Interviewer: A loop proline, beside a leucine and a valine, forms a greasy patch amid charged residues on our target, polynucleotide kinase.

The target sequence: MSERGWIGVDLDGTLAYYDKYRGPTHIGKPILIMVKRVQRWLTEGRDVRIFTARVAESSPEKVRAIEAWCHEHLGQVLPITCIKDRHCVQIFDDKAIQVRKNSGRLVLDTKDTH

The starting 71-residue minibinder: SNRRYAAVVDELEREARRHLSGVYREFLLRQAAYFREGEISLKQLKAVLRQVARRNPGFEKAYRRIIKRLR

Predicted complex (target, then binder):
Amino acid sequence: MSERGWIGVDLDGTLAYYDKYRGPTHIGKPILIMVKRVQRWLTEGRDVRIFTARVAESSPEKVRAIEAWCHEHLGQVLPITCIKDRHCVQIFDDKAIQVRKNSGRLVLDTKDTH
Amino acid sequence: SNRRYAAVVDELEREARRHLSGVYREFLLRQAAYFREGEISLKQLKAVLRQVARRNPGFEKAYRRIIKRLR
Repeated sequence: MSERGWIGVDLDGTLAYYDKYRGPTHIGKPILIMVKRVQRWLTEGRDVRIFTARVAESSPEKVRAIEAWCHEHLGQVLPITCIKDRHCVQIFDDKAIQVRKNSGRLVLDTKDTH
Repeated sequence: SNRRYAAVVDELEREARRHLSGVYREFLLRQAAYFREGEISLKQLKAVLRQVARRNPGFEKAYRRIIKRLR
């Protein structure tokens, strides 16, 4: 059996539209292409976790809001973390720039820029 | 109310503390608490248990025992 690790998916700007802070529990509308992508991984049995700064400090209200959002828009709740451990195998985040493994070279997609 | 399941939820919480750690322990304990309060359905709790067991082999034996008691 293959131990595939977990996929971290950011919330604001990646799974949910984000333009500005609107309070500690407000989460934007789902970004459908990412939601469908996550739903496919979940169907395949992947360990998908919400990887978000929103839980960097303990806040039950923030956790409940994220869980409710996931239930409504993904069809199930997911584990939530702000900590990257050695079993994280991939991260999806609007602020990230991919670095090609062992090269120092950046992966830049000029087709998605204007 | 989900009071008829109190004993099995007690066992679920004990097994979660025994066999899980980190984000999955916290996740399952939270869902168990929601279930006690009637905030999620039996169907939702069972789905969470399956999800946790799929990712945590050390919990599989407990899952098999507990899921039978949630019928």

Designer: Every structure and binding effect here is a computed estimate, not a measurement.

Interviewer: Binder Tyr24 hydrogen-bonds to target Asp47 and rests against Pro79, while binder Arg55 salt-bridges that aspartate. Does p.Tyr24Phe with p.Arg55Ala retain, exceed or fall short of the starting binding?

Designer: It is predicted to retain it. Both new side chains still touch target Asp47, suggesting those polar bonds are dispensable here. Only improvements carry forward, so the parent sequence, our best so far, stays.

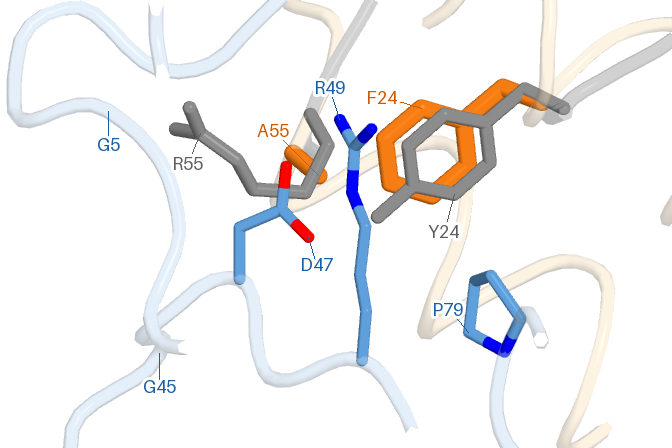
The swaps p.Tyr24Phe and p.Arg55Ala, old side chains gray and new orange, with target Asp47, Arg49 and Pro79 in blue. Only one of the repeated predictions is pictured each time, with dashes for its possible hydrogen bonds; only those that persist from model to model count as bonds in the text.

Interviewer: Phe27, on the binder's second helix, covers target Val77, Leu78 and Pro79. Gain, loss or no change from p.Phe27Met?

Designer: A large predicted gain, and it joins the parent sequence. Methionine covers the same patch, perhaps fitting better through its flexibility. Binder Gln31 now reaches target Val77, and binder Arg55 bonds to target Gly45's backbone.

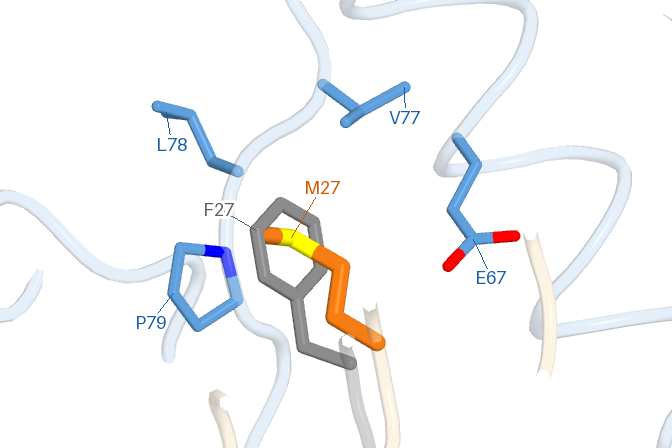
The swap p.Phe27Met beside target Val77, Leu78 and Pro79.

Interviewer: Binder Val23 touches target Arg49 and Pro79, and binder Gln51 bonds to target Gln76 and Val77's backbone. How would binding shift with p.Val23Ile, p.Tyr24Asp and p.Gln51Asn?

Designer: It would likely weaken greatly. Asparagine keeps those bonds, but isoleucine loses target Arg49, and aspartate leaves Asp47 and only grazes Pro79. Thinner packing may be responsible.

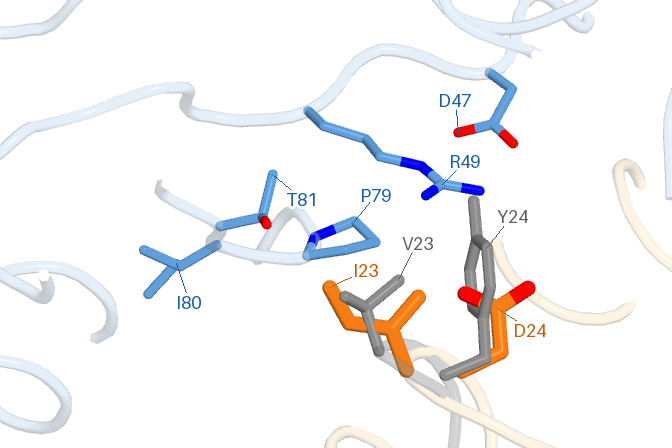
The swaps p.Val23Ile and p.Tyr24Asp beside target Asp47, Arg49 and Pro79.

Interviewer: Binder Tyr24 and Met27 both touch target Pro79. Does p.Tyr24Asp with p.Met27Asn gain or lose affinity?

Designer: It loses much of its predicted affinity, and no reliable placement emerges. Short polar side chains probably cover the greasy patch poorly.

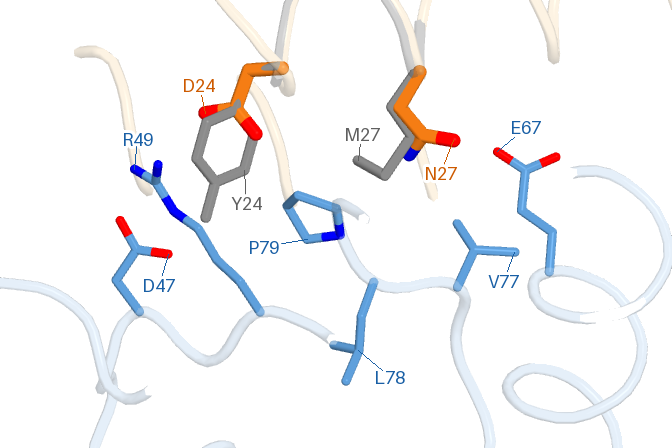
The swaps p.Met27Asn and p.Tyr24Asp, overlaid on the earlier pose, near target Asp47, Val77 and Pro79.

Interviewer: Binder Val23 and Met27 share target Pro79, while binder Val52 has no lasting contact. Do p.Val23Gly, p.Met27Phe and p.Val52Arg make a poorer binder?

Designer: Yes, far poorer in the prediction, with its position uncertain. This step undoes the favorable methionine, and glycine may loosen the helix, but the effects can't be separated.

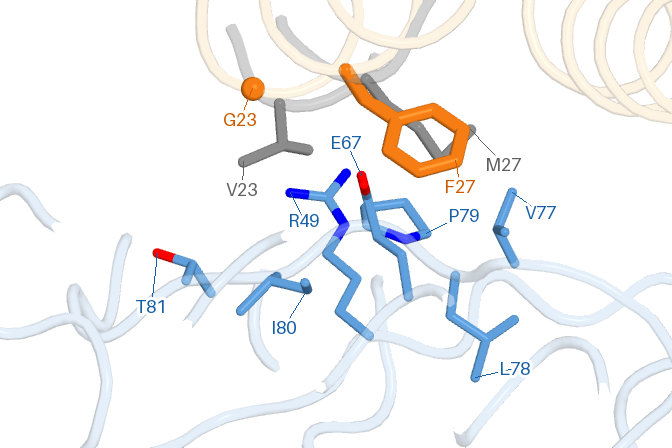
The swaps p.Met27Phe and p.Val23Gly, overlaid on the earlier pose, near target Arg49, Val77 and Pro79.

Interviewer: Does p.Tyr24Asp alone, replacing the ring against target Asp47 and Pro79, retain, exceed or fall short of the parent sequence's binding?

Designer: It is predicted to fall far short. Aspartate only brushes Pro79, and binder Arg55 loses its bond to target Gly45. In this background, lost packing and an acid near Asp47 plausibly hurt.

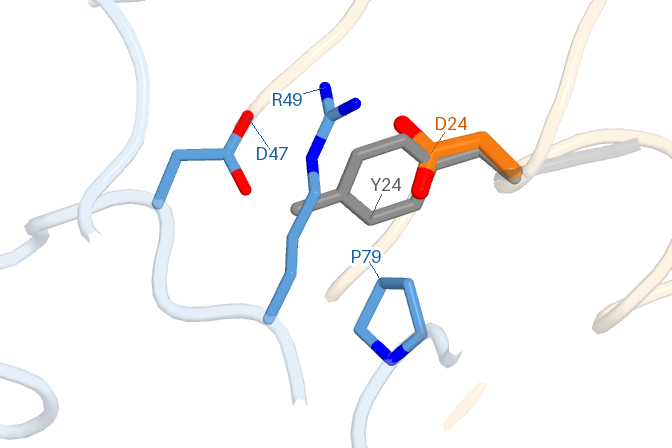
The swap p.Tyr24Asp beside target Asp47, Arg49 and Pro79.

Interviewer: Binder Arg30 touches target Val63 and salt-bridges Glu67, while binder Tyr24 bonds to target Asp47. Gain, loss or no change from p.Tyr24Met with p.Arg30Ile?

Designer: A large computed loss, without a dependable pose. Isoleucine cannot pair with glutamate, though losing the tyrosine may also matter.

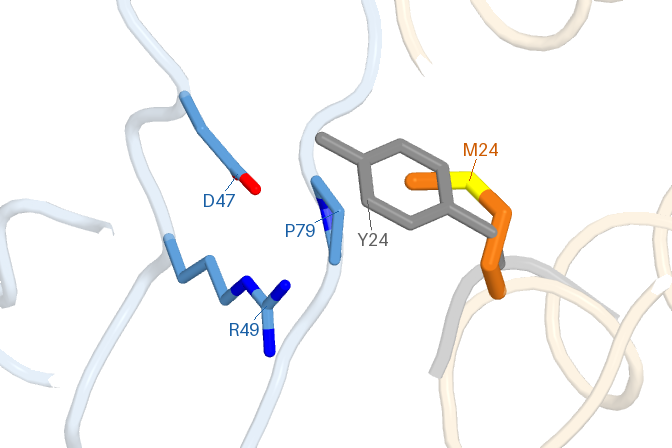
The swap p.Tyr24Met, overlaid on the earlier pose, near target Asp47, Arg49 and Pro79.

Interviewer: In the binder, Ala16 has no stable contact, Val48 skims target Val77, and Gln51 bonds to target Gln76 and Val77. How would binding shift with p.Ala16Ile, p.Val48Ala and p.Gln51Asn?

Designer: It is predicted to strengthen, and all three carry forward. Binder Asn51 lies against target Gln76, keeping that bond but dropping Val77's. Binder Gln31 replaces Gln44 in bonding to target His71. Contacts at 16 and 48 are unchanged, so the helices may simply settle better together.

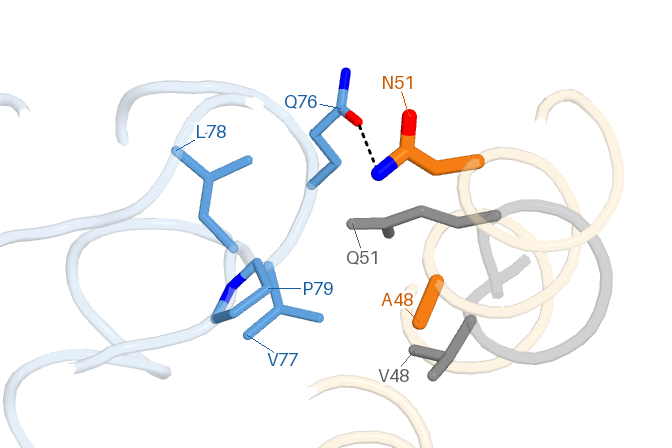
The swaps p.Gln51Asn and p.Val48Ala beside target Gln76 and Val77.

Interviewer: Binder Arg30 pairs with target Glu67, and binder Asn51 with target Gln76. Does p.Arg30Leu with p.Asn51Glu gain or lose affinity?

Designer: Predicted affinity drops steeply, leaving no trustworthy placement. Removing the salt bridge is again a suspect, but again it isn't isolated.

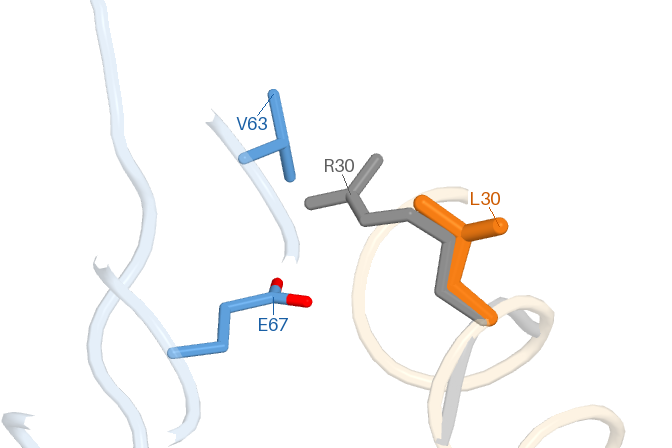
The swap p.Arg30Leu, overlaid on the earlier pose, near target Val63 and Glu67.

Interviewer: Binder Tyr24 still meets target Asp47 and Pro79. Is the p.Tyr24Gln variant a poorer binder?

Designer: Yes, it is predicted to be poorer. Glutamine only skims target Asp47, Arg49 and Pro79, and bonds from binder Gln31 to target His71 and binder Tyr34 to target Glu67 disappear. The ring may help seat this parent sequence's helix.

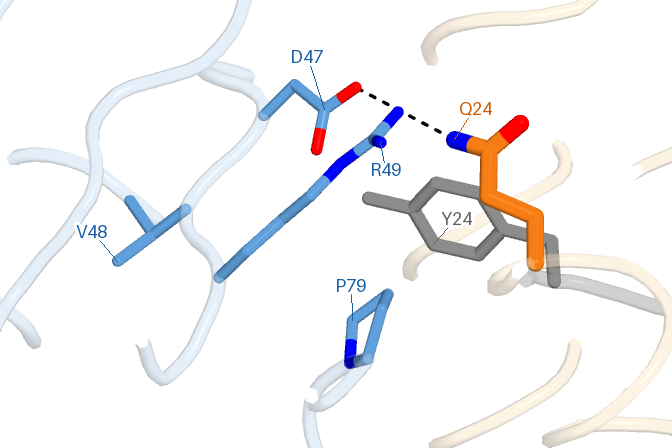
The swap p.Tyr24Gln beside target Asp47, Arg49 and Pro79.

Interviewer: Besides that tyrosine, binder Ala48 grazes target Val77, and binder Ile67 has no regular contact. Do p.Tyr24Asp, p.Ala48Asn and p.Ile67Val retain, exceed or fall short of the parent sequence's binding?

Designer: Modelled binding falls far short. Asparagine leans on target Val77, but aspartate scarcely reaches Pro79, and binder Gln31 loses target His71. Those losses may outweigh the added packing.

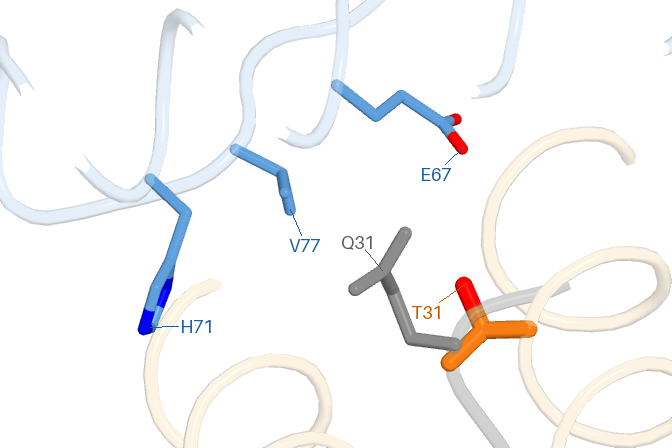
The swap p.Gln31Thr beside target Glu67, His71 and Val77.

Interviewer: Just before that three-swap step in order comes another, from the same parent sequence. Binder Gln31 bonds to target Glu67 and His71 and touches Val77, while binder Arg54 brushes target Thr43. Does p.Gln31Thr with p.Arg54Val retain binding?

Designer: It is predicted to fall far short, with no settled pose. Threonine is probably too short to span those partners, and both replacements are branched near the backbone, which helices disfavor. Neither step carries forward.

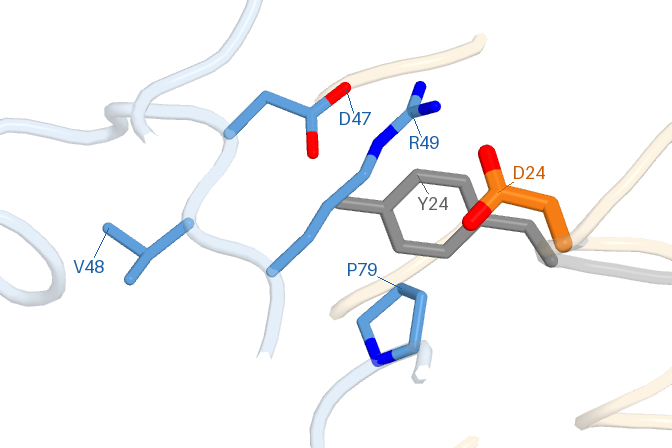
The swap p.Tyr24Asp, from the three-swap step, beside target Asp47, Arg49 and Pro79.

Interviewer: Binder His19 has no persistent target contact, and binder Tyr24 remains against target Asp47 and Pro79. Gain, loss or no change from p.His19Tyr with p.Tyr24Asp?

Designer: A predicted gain, and both enter the parent sequence. Binder Tyr19 makes no lasting contact, binder Asp24 sits near the like-charged target Asp47, and binder Arg54 gains a bond to target Thr43's backbone. The contacts don't explain this result, given aspartate's earlier losses.

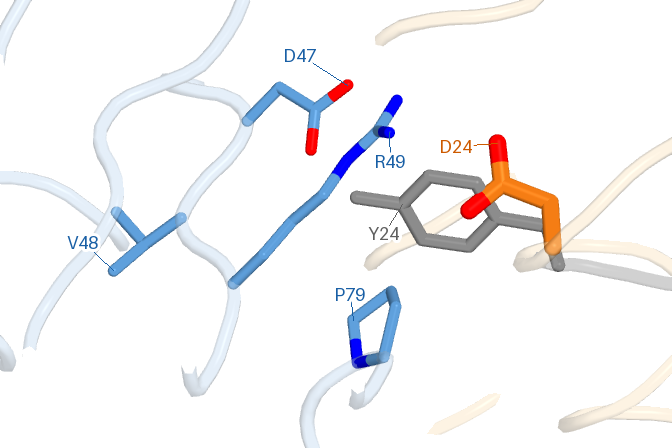
The swap p.Tyr24Asp beside target Asp47, Val48, Arg49 and Pro79.

Interviewer: Binder Arg55 salt-bridges target Asp47. Does p.Arg55Asn gain or lose affinity?

Designer: It loses heavily in predicted affinity. Asparagine still touches Asp47 and makes a backbone bond to target Ser2, while binder Asp24 pairs with target Arg49. However, the original bridge goes, along with bonds to target Gln76 and Thr43. Arginine seemed dispensable beside Phe24, so its charge may matter more once binder position 24 is acidic.

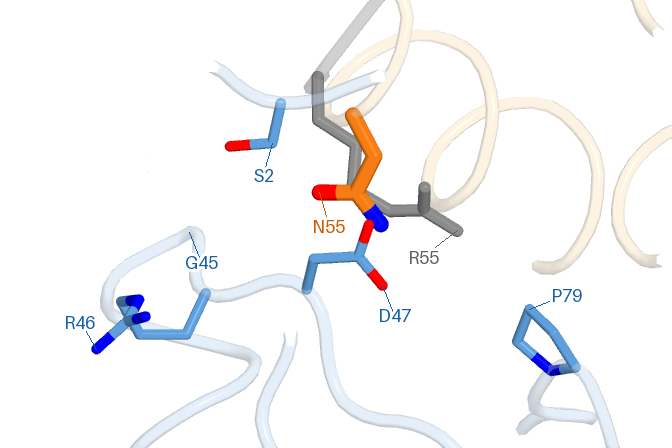
The swap p.Arg55Asn beside target Ser2 and Asp47.

Interviewer: Binder Asp24 lies near target Asp47, and binder Ala48 skims target Val77. Do p.Asp24Asn and p.Ala48Gln make a poorer binder?

Designer: Yes, a far poorer one is expected. Asparagine hardly reaches target Arg49 and Pro79, while glutamine presses on Val77 and bonds to its backbone. Binder Gln31 loses target His71, as it did with Asn48, so bulk there may shift the helices.

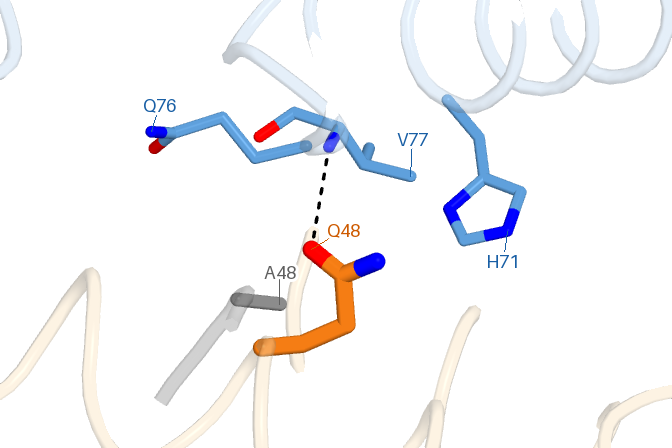
The swap p.Ala48Gln beside target His71, Gln76 and Val77.

Interviewer: Binder Gln31 links target Glu67 and His71. Does p.Gln31Ile retain, exceed or fall short of the parent sequence's binding?

Designer: Computed binding falls far short, with no convincing placement. Isoleucine's side chain cannot hydrogen-bond, which probably explains it.

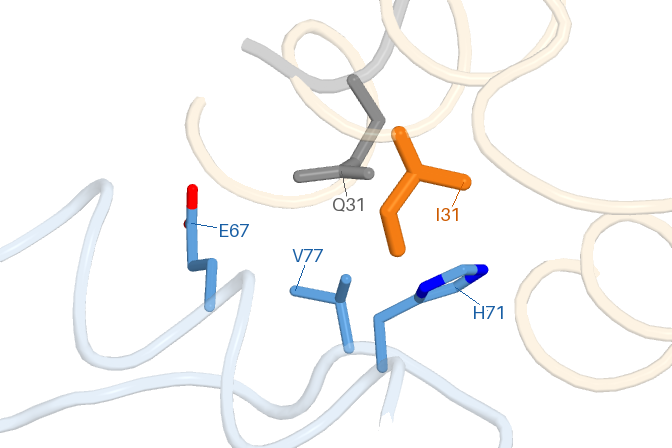
The swap p.Gln31Ile beside target Glu67, His71 and Val77.

Interviewer: Which design comes out best?

Designer: The one carrying p.Ala16Ile, p.His19Tyr, p.Tyr24Asp, p.Phe27Met, p.Val48Ala and p.Gln51Asn. It has a confidently modelled interface and is predicted to bind far better than the start.

Its sequence: SNRRYAAVVDELEREIRRYLSGVDREMLLRQAAYFREGEISLKQLKAALRNVARRNPGFEKAYRRIIKRLR

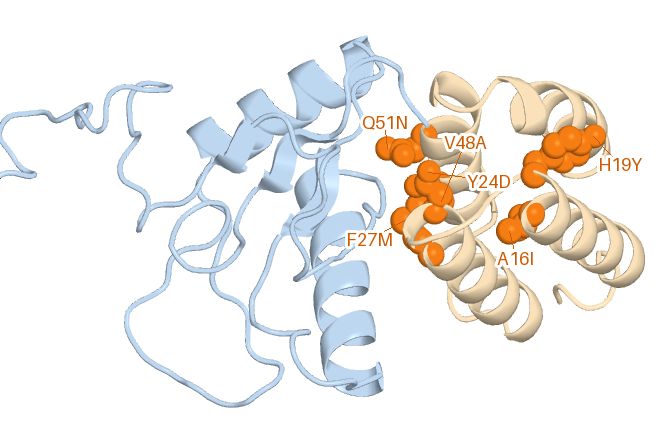
The final complex, target pale blue and binder pale orange, with side chains that differ from the start as orange spheres.

Interviewer: What does this target want from a binder?

Designer: The predictions most clearly favor flexible, hydrophobic Met27 over target Val77, Leu78 and Pro79, and Gln31 bonding to target Glu67 and His71. Combined swaps also suggest keeping binder Val23 against target Pro79, Arg30 opposite target Glu67, a small residue at 48, and Asn51 beside target Gln76.

Binder position 24 depends on context. An aromatic ring generally fares well, while aspartate is favored only alongside Tyr19, and then appears to need Arg55 pairing with target Asp47. The predictions argue against short polar residues over the greasy patch, bulk at 48, and hydrophobic replacements for the polar partners of target Glu67.